# Tuning a minibinder against replication protein A 14 kDa subunit

The starting design is a 65-residue, three-helix minibinder modelled against the replication protein A 14 kDa subunit from Daphnia, or possibly one domain of it.

Target sequence: MQYPVKSSIRVIGTMLLAREYDNKDVCIMGYPQEVASNGRQFLLKTTDQKNIQVVLSQPIGEHLDGMVQVRGKFDGQRIQAESYNLLLPELTGDFDDNTYNEAVKFLSK

Starting design: MDLEEFRKFLESEMEKLKKAGDEKEIKKQMVRIKKTVFIGVDDGEKEKAKQMAEVAKEIFEKFAN

Computed backbone of the complex, before any changes:
């Protein structure tokens, strides 16, 4: 399966937990927690305060300090990530989670 | 339609700040809102992000005057 540059659906945690995006390519933003010792999974605390498990095909090679944007397929339980972007704290210091959560309703369409 | 939901959200947030009487916080919040809608945005989302930023500017002008 080739990794394409294609649109993914921007979501927040509640949208995934509502089971509306099972087996869809999604883009979600949040804060990494509990990184597994093998670096192949981490818990993402979403901007709307949900915990979504993220599974990676390759181990993380860097510290996940700050906000990340994850792209991958939501399988109904976890995100099978194809990529992630680490957004450094100096760039996200003014990030407003509540505003972002409302903006997603517009961006996801 | 969805943009109008975003507008209603911003109006509600600015109303809270105006009721609190903190004009510096209104300006700070507008900057935060405009930055937030652009962070992590893909090329395909840029026009929608611009539209939200324009709404934020309109709301700020309404509540700053």
């Amino acid at each position: 399966m080739q990794y394409p540059v294609k649109s993914s659906i921007r979501v927040i945690g509640t949208m995934l937990l509502a089971r509306e995006y099972d087996n869809k390519d999604v883009c979600i933003m949040g804060y990494p927690q509990e990184v597994a010792s093998n670096g192949r999974q981490f818990l993402l605390k979403t901007t709307d305060q949900k915990n979504i498990q993220v599974v990676l095909s390759q181990p993380i090679g860097e510290h996940l300090d700050g906000m990340v944007q994850v792209r991958g397929k939501f399988d109904g339980q976890r995100i099978q990530a194809e990529s992630y972007n680490l957004l450094l704290p100096e760039l996200t210091g003014d990030f407003d989670d509540n505003t972002y959560n409302e903006a997603v309703k517009f961006l996801s369409k | 339609m969805d943009l109008e939901e975003f507008r209603k959200f911003l109006e509600s947030e600015m109303e809270k700040l105006k009721k609190a009487g903190d004009e510096k916080e209104i300006k700070k919040q507008m900057v935060r809102i405009k930055k937030t809608v652009f962070i992590g945005v893909d090329d395909g989302e840029k026009e929608k992000a611009k539209q939200m930023a324009e709404v934020a500017k309109e709301i700020f002008e309404k509540f700053a005057n």

The binder's first helix rests against the target helix that includes Thr99, Glu102 and Phe106. Its second helix runs past the target loop from Asp94 to Asp96, and its third covers target Phe106 and Leu107. Between these last two helices, binder Asp42 and Glu45 form salt bridges with target Arg71 and Arg10, respectively.

All structures here are predicted, and every binding outcome is computed from them rather than measured. Each mutant is built on the best design so far, called the template, and compared with it.

## 1. Positions 5 and 6

What happens with arginine in place of Glu5 and tyrosine in place of Phe6 in the binder's first helix?

Prediction: The modelled interaction gets stronger, and this mutant becomes the template. Glu5 has no lasting contact, whereas Arg5 grazes target Glu102 and Lys105. Tyr6 keeps the old ring's packing against target Glu102 and Ala103 but leaves Thr99, and the binder shifts. A positive charge near Glu102 may help, though neither mutation can be credited alone.

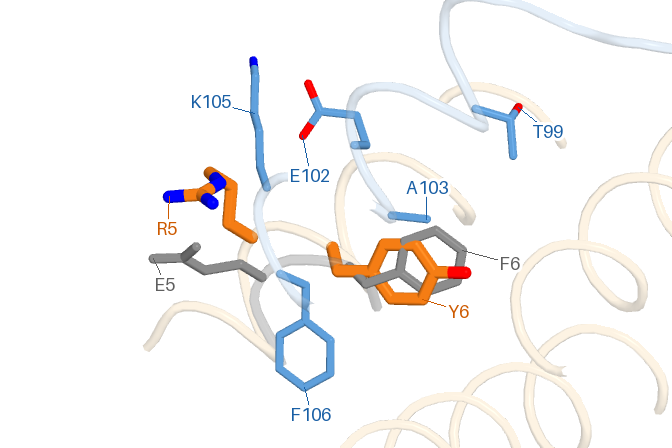
Arginine in place of Glu5 and tyrosine in place of Phe6, with old side chains gray, new ones orange, and target residues, including Glu102 and Ala103, blue. Here and below, any dashes link polar atoms that lie close in one sampled model; the description keeps to bonds found in a majority of the models.

## 2. Position 48

How does the binder fare with aspartate in place of Lys48 in its third helix?

Prediction: The mutation is predicted to be strongly deleterious. Lys48 lies against target Phe106 and Leu107 and hydrogen-bonds to their backbone and that of Lys109. The mutant has no reliable bound pose. Aspartate is shorter and cannot donate those bonds, which may be costly on this template.

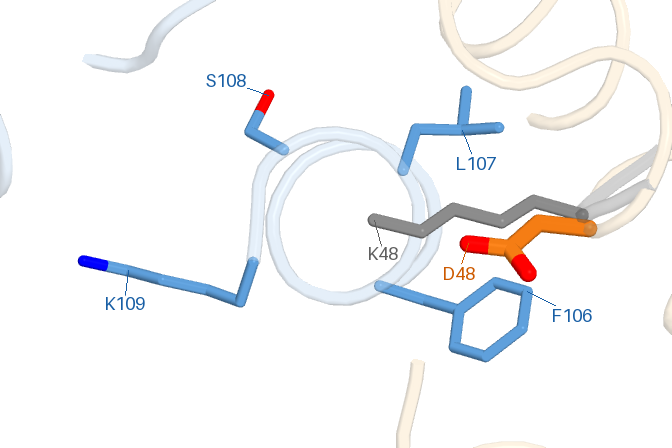
Aspartate in place of Lys48, overlaid on the template's pose beside target Phe106 through Lys109.

## 3. Positions 9 and 48

What follows from leucine in place of Phe9, in the binder's first helix, together with arginine in place of Lys48?

Prediction: The modelled interaction gets much weaker, and the binder cannot be placed with confidence. In the template, Phe9 sits against target Asn98, Thr99 and Glu102. Leucine offers less surface there, while arginine keeps the charge at position 48 but changes its shape. Either could be responsible.

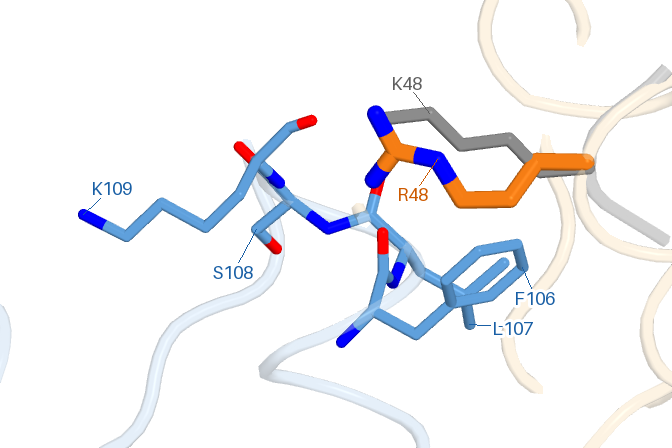
Arginine in place of Lys48, overlaid on the template's pose near target Phe106, Leu107 and Lys109.

## 4. Position 35

What does arginine in place of Lys35 do in the binder's second helix?

Prediction: It is predicted to be neutral, so the template stays. The lysine only brushes target Leu91 and Asp94, and the arginine makes similarly faint contact with Asp94 and Phe95. One loosely engaged positive side chain seems to stand in for another.

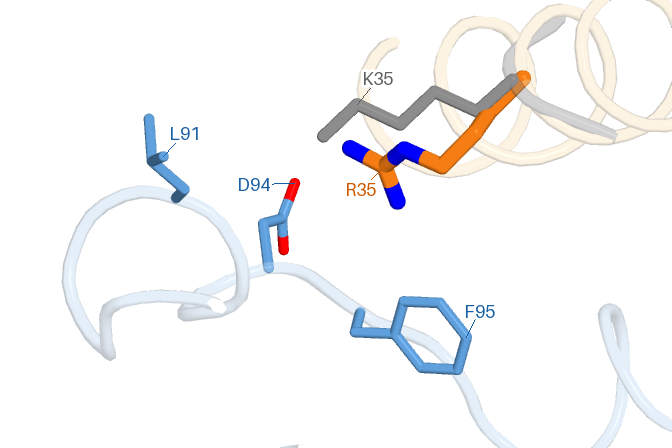
Arginine in place of Lys35, with target Leu91, Asp94 and Phe95.

## 5. Positions 39 and 48

What if the binder has glutamate in place of Ile39, in its second helix, and arginine in place of Lys48?

Prediction: This pair is predicted to be highly deleterious. No dependable pose emerges. Ile39 packs against target Arg10 and Tyr100, and although glutamate could in principle pair with arginine, it gives up hydrophobic surface. Arg48 also appears in mutant 3, which makes it suspect, but neither mutant isolates it.

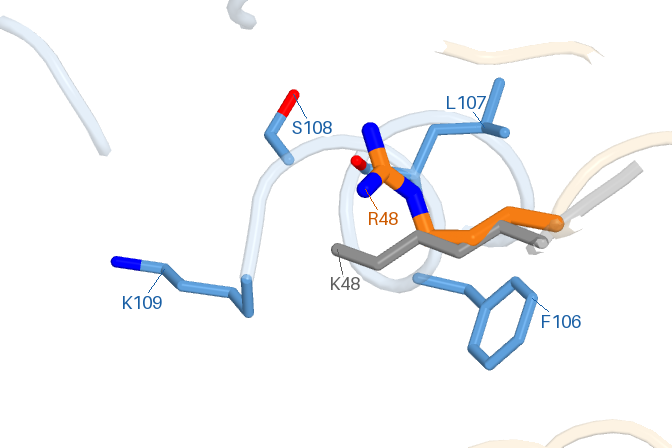
Arginine in place of Lys48, superimposed on the template's pose by target Phe106 through Lys109.

## 6. Position 41

Does leucine in place of Val41, in the loop after the binder's second helix, make a difference?

Prediction: The modelled interaction is about the same, and the mutation is not kept. Neither side chain makes steady contact with the target, so the extra carbon apparently has nothing to engage in this pose.

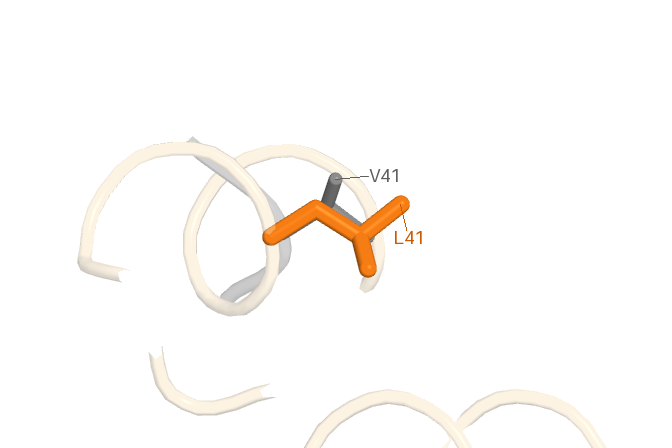
Leucine in place of Val41, with no target residue near enough to show.

## 7. Positions 48 and 52

How does the binder's third helix respond to aspartate in place of Lys48 plus leucine in place of Met52?

Prediction: A much weaker modelled interaction results, with no trustworthy pose. Met52 lies across target Ala103, Phe106 and Leu107, where branched leucine might fit differently. However, Asp48 alone is already predicted to be very damaging on this template, so leucine's own effect is unknown.

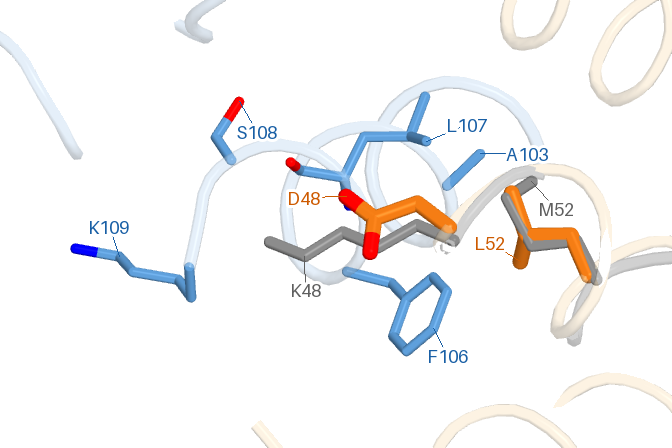
Aspartate in place of Lys48 and leucine in place of Met52, overlaid on the template's pose near target Ala103, Phe106 and Leu107.

## 8. Positions 2, 35 and 41

What comes of giving the binder alanine in place of Asp2, arginine in place of Lys35 and leucine in place of Val41?

Prediction: Together they are predicted to be beneficial, and all three enter the template. The pose shifts. In the first helix, Ala2 keeps the contact with target Phe106 and adds Lys109. Arg35, unlike the loosely engaged lysine, forms a salt bridge with target Asp94 and hydrogen-bonds to the backbone of Glu90 and Leu91. Leu41 now reaches target Leu107.

Arg35 and Leu41 are each neutral alone, so the gain may come from Ala2 or from the combination settling into a pose where the longer side chains find partners.

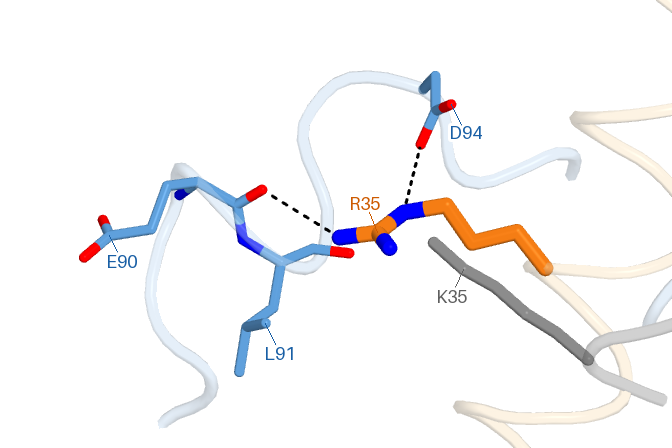
Arginine in place of Lys35, with target Glu90, Leu91 and Asp94.

## 9. Position 6

What is the effect of phenylalanine in place of Tyr6, restoring the binder's original residue?

Prediction: The modelled interaction weakens sharply. Both rings pack against target Glu102, and phenylalanine even adds Ala103, so local contacts do not explain the result. Elsewhere, binder Arg35 loses its bond to the target's Leu91 backbone, and binder Thr36 stops packing against target Asp96. The hydroxyl may help indirectly to seat the binder.

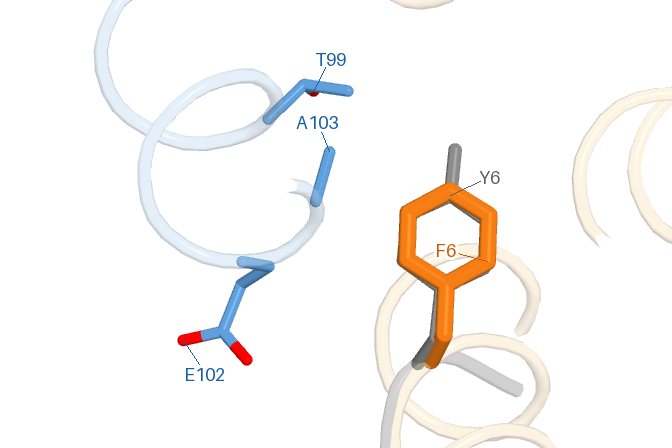
Phenylalanine in place of Tyr6, with target Thr99, Glu102 and Ala103.

## 10. Positions 3 and 33

How about lysine in place of Leu3 and valine in place of Ile33, in the binder's first and second helices?

Prediction: The combination is predicted to be strongly deleterious. Leu3 packs against target Phe106, which Lys3 only skims, while Val33 retains isoleucine's contact with target Thr99. Binder Arg35 also loses its bond to the target's Glu90 backbone. Poorer hydrophobic cover for Phe106 is a plausible cause, but the smaller valine may contribute.

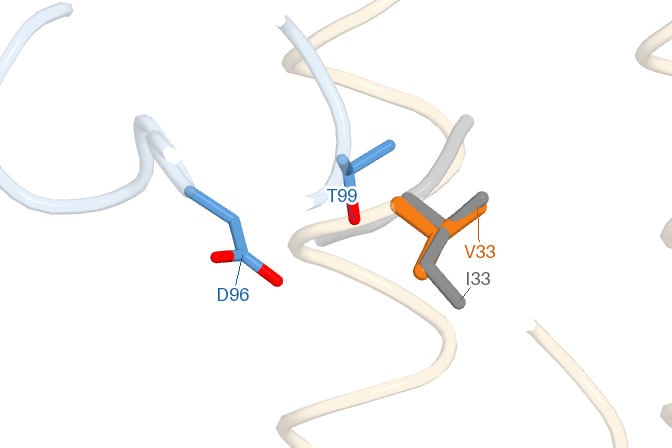
Valine in place of Ile33, with target Asp96 and Thr99.

## 11. Positions 3, 36 and 41

What happens when the binder carries tryptophan in place of Leu3, methionine in place of Thr36 and glutamate in place of Leu41?

Prediction: Little changes in the strength of the modelled interaction, and the template stands. Trp3 still covers target Phe106. In the second helix, Met36 gives up threonine's contacts with target Phe95 and Asp96 but reaches Ala103, while Glu41 loses touch with target Leu107. In the shifted pose, binder Arg35 loses its backbone bonds and binder Arg32 gains a salt bridge to target Asp94. Gains and losses may cancel.

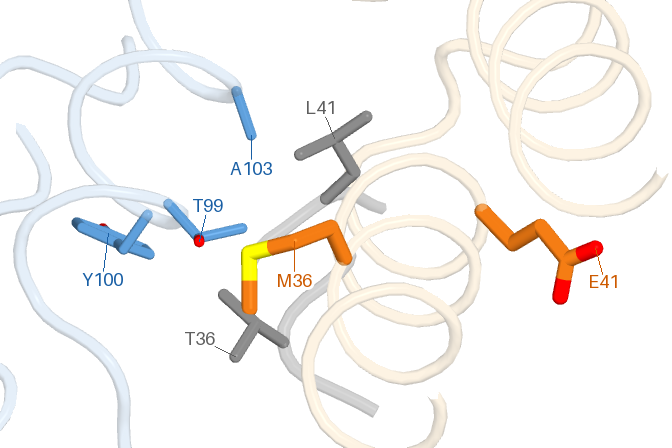
Methionine in place of Thr36 and glutamate in place of Leu41, with the old binder laid onto the new pose near target Thr99, Tyr100 and Ala103.

## 12. Position 9

How does histidine in place of Phe9 affect the binder?

Prediction: The modelled interaction gets far weaker. Histidine keeps the packing against target Asn98, Thr99 and Glu102 and adds a hydrogen bond to Thr99. Yet the binder moves, its Ile33 leaves target Thr99, and its Arg35 loses its backbone bonds. Neutral mutant 11 shares those losses, so they are an incomplete explanation. This site may prefer a larger, less polar ring.

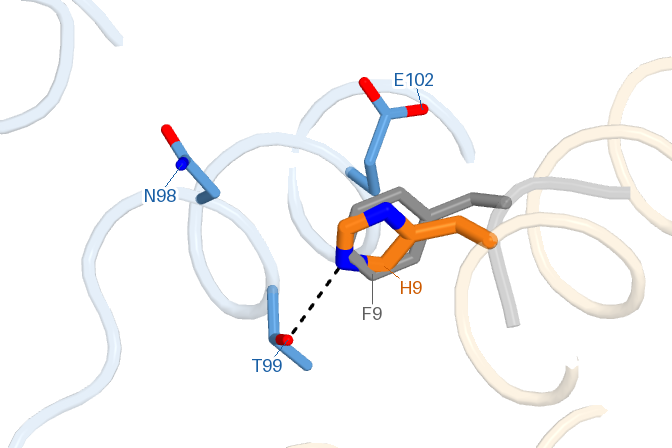
Histidine in place of Phe9, with target Asn98, Thr99 and Glu102.

## 13. Position 32

What does tyrosine in place of Arg32 bring to the binder's second helix?

Prediction: It is predicted to be severely deleterious, leaving no convincing pose. Arg32 lies against target Asp94 and Asp96 and hydrogen-bonds to the backbone of Asp94 and Phe95. A flexible, positive hydrogen-bond donor probably suits this acidic loop much better than an uncharged ring does.

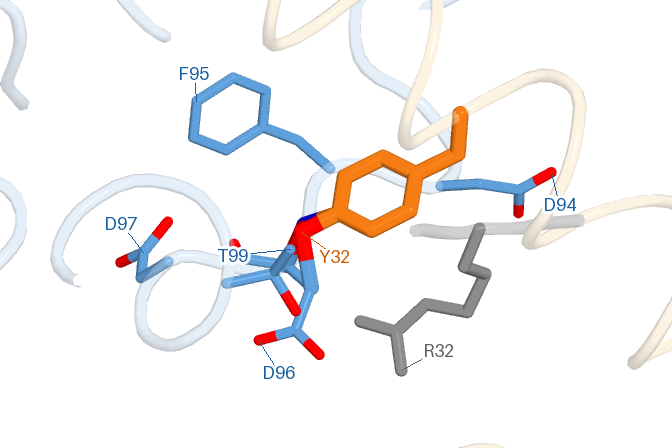
Tyrosine in place of Arg32, with target Asp94, Phe95, Asp96 and Asp97.

## 14. Positions 9 and 36

Where do tyrosine in place of Phe9 and valine in place of Thr36 leave the binder?

Prediction: The pair is predicted to be neutral and is not carried forward. Tyr9 keeps phenylalanine's packing partners. Val36, lacking a hydroxyl, loses the bond to the target's Asp96 backbone, and trades packing against Phe95 and Asp96 for Ala103 as the pose shifts. As in mutant 11, that bond appears dispensable, at least alongside other changes.

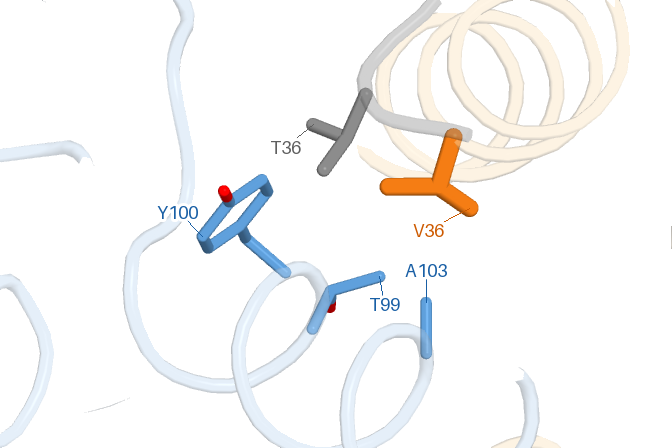
Valine in place of Thr36, with the old binder laid onto the new pose beside target Thr99, Tyr100 and Ala103.

## 15. Positions 2, 5 and 6

What if the binder's first helix takes phenylalanine in place of Ala2, aspartate in place of Arg5 and arginine in place of Tyr6?

Prediction: The modelled interaction becomes much weaker, and the binder's placement is uncertain. In the template, Ala2 touches target Phe106 and Lys109, while Arg5 forms a salt bridge with target Glu102 and Tyr6 packs against it. Crowding at position 2, repulsion at position 5 and loss of the ring at position 6 are all possible causes.

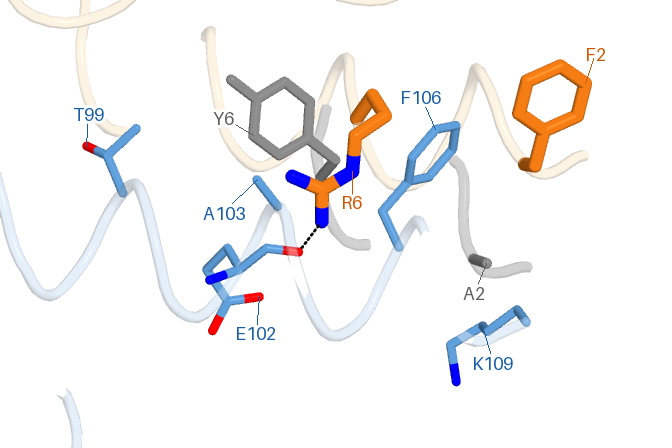
Phenylalanine in place of Ala2 and arginine in place of Tyr6, with target Glu102, Phe106 and Lys109.

## 16. Position 48

What does aspartate in place of the binder's Lys48 do on the current template?

Prediction: The modelled interaction gets stronger, making this mutant the template. Asp48 keeps the packing against target Phe106 and Leu107, and replaces lysine's bond to the Lys109 backbone with a salt bridge to that residue's side chain.

The same mutation is predicted to be strongly deleterious in mutant 2. The two backgrounds differ only by Ala2, Arg35 and Leu41, whose shifted pose may let aspartate reach target Lys109 and rely less on lysine's backbone bonds.

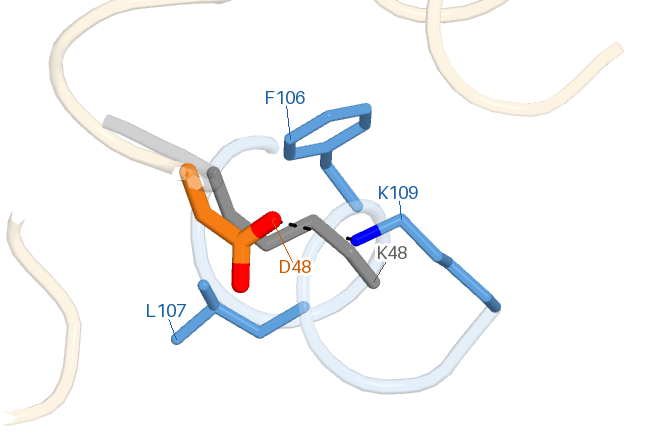
Aspartate in place of Lys48, with target Phe106, Leu107 and Lys109.

## 17. Positions 6 and 51

How does the binder fare with phenylalanine in place of Tyr6 and, in its third helix, methionine in place of Gln51?

Prediction: These mutations are predicted to be highly deleterious. Met51 packs against target Phe106 as glutamine does, and Phe6 keeps target Glu102 while adding Ala103, so the contacts offer no clear reason. Mutant 9 points toward the missing hydroxyl, but methionine's share is unknown.

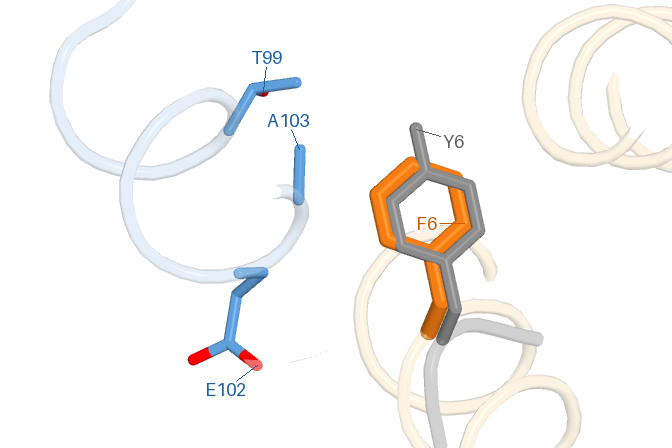
Phenylalanine in place of Tyr6, beside target Thr99, Glu102 and Ala103.

## What this target wants from a binder

The best design is mutant 16, with a confidently modelled interface and a far stronger predicted interaction than the starting design. Its new residues are Ala2, Arg5, Tyr6, Arg35, Leu41 and Asp48.

Final design: MALERYRKFLESEMEKLKKAGDEKEIKKQMVRIKRTVFIGLDDGEKEDAKQMAEVAKEIFEKFAN

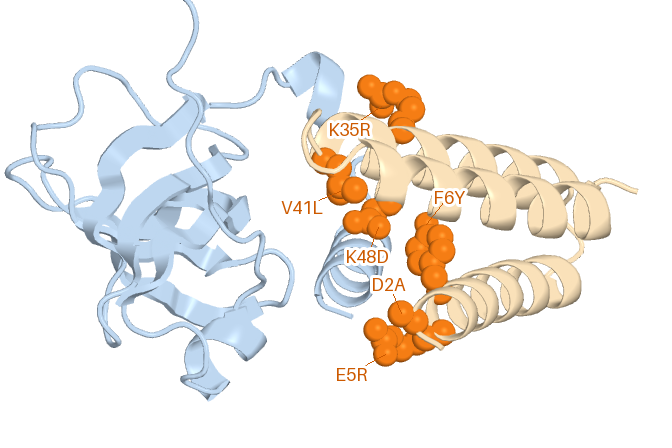
The whole final complex, with the target pale blue, the binder pale orange and side chains that differ from the start as orange spheres.

Along the target helix from Asn98 to Leu107, the predictions favor hydrophobic and aromatic cover. On the binder, that means tyrosine at position 6, phenylalanine or perhaps tyrosine at 9, and a hydrophobic residue at 3. Binder Ala2, Leu41 and Met52 add nonpolar contact around target Phe106 and Leu107. Position 36 appears more tolerant, accepting methionine or valine in the combinations tried.

Around that patch, they favor complementary charges. Binder Arg32 and Arg35 meet target Asp94 and the nearby backbone, while binder Asp42 and Glu45, never varied here, pair with the basic site formed by target Arg10 and Arg71. Binder Asp48 pairs with target Lys109, but is favored only in the design carrying Ala2, Arg35 and Leu41. Without them, lysine is preferred.

The predictions argue against histidine at binder position 9, tyrosine at 32 and removal of the Tyr6 hydroxyl. Lysine at 3, glutamate at 39 and arginine at 48 also warrant caution, although each is seen only alongside another mutation.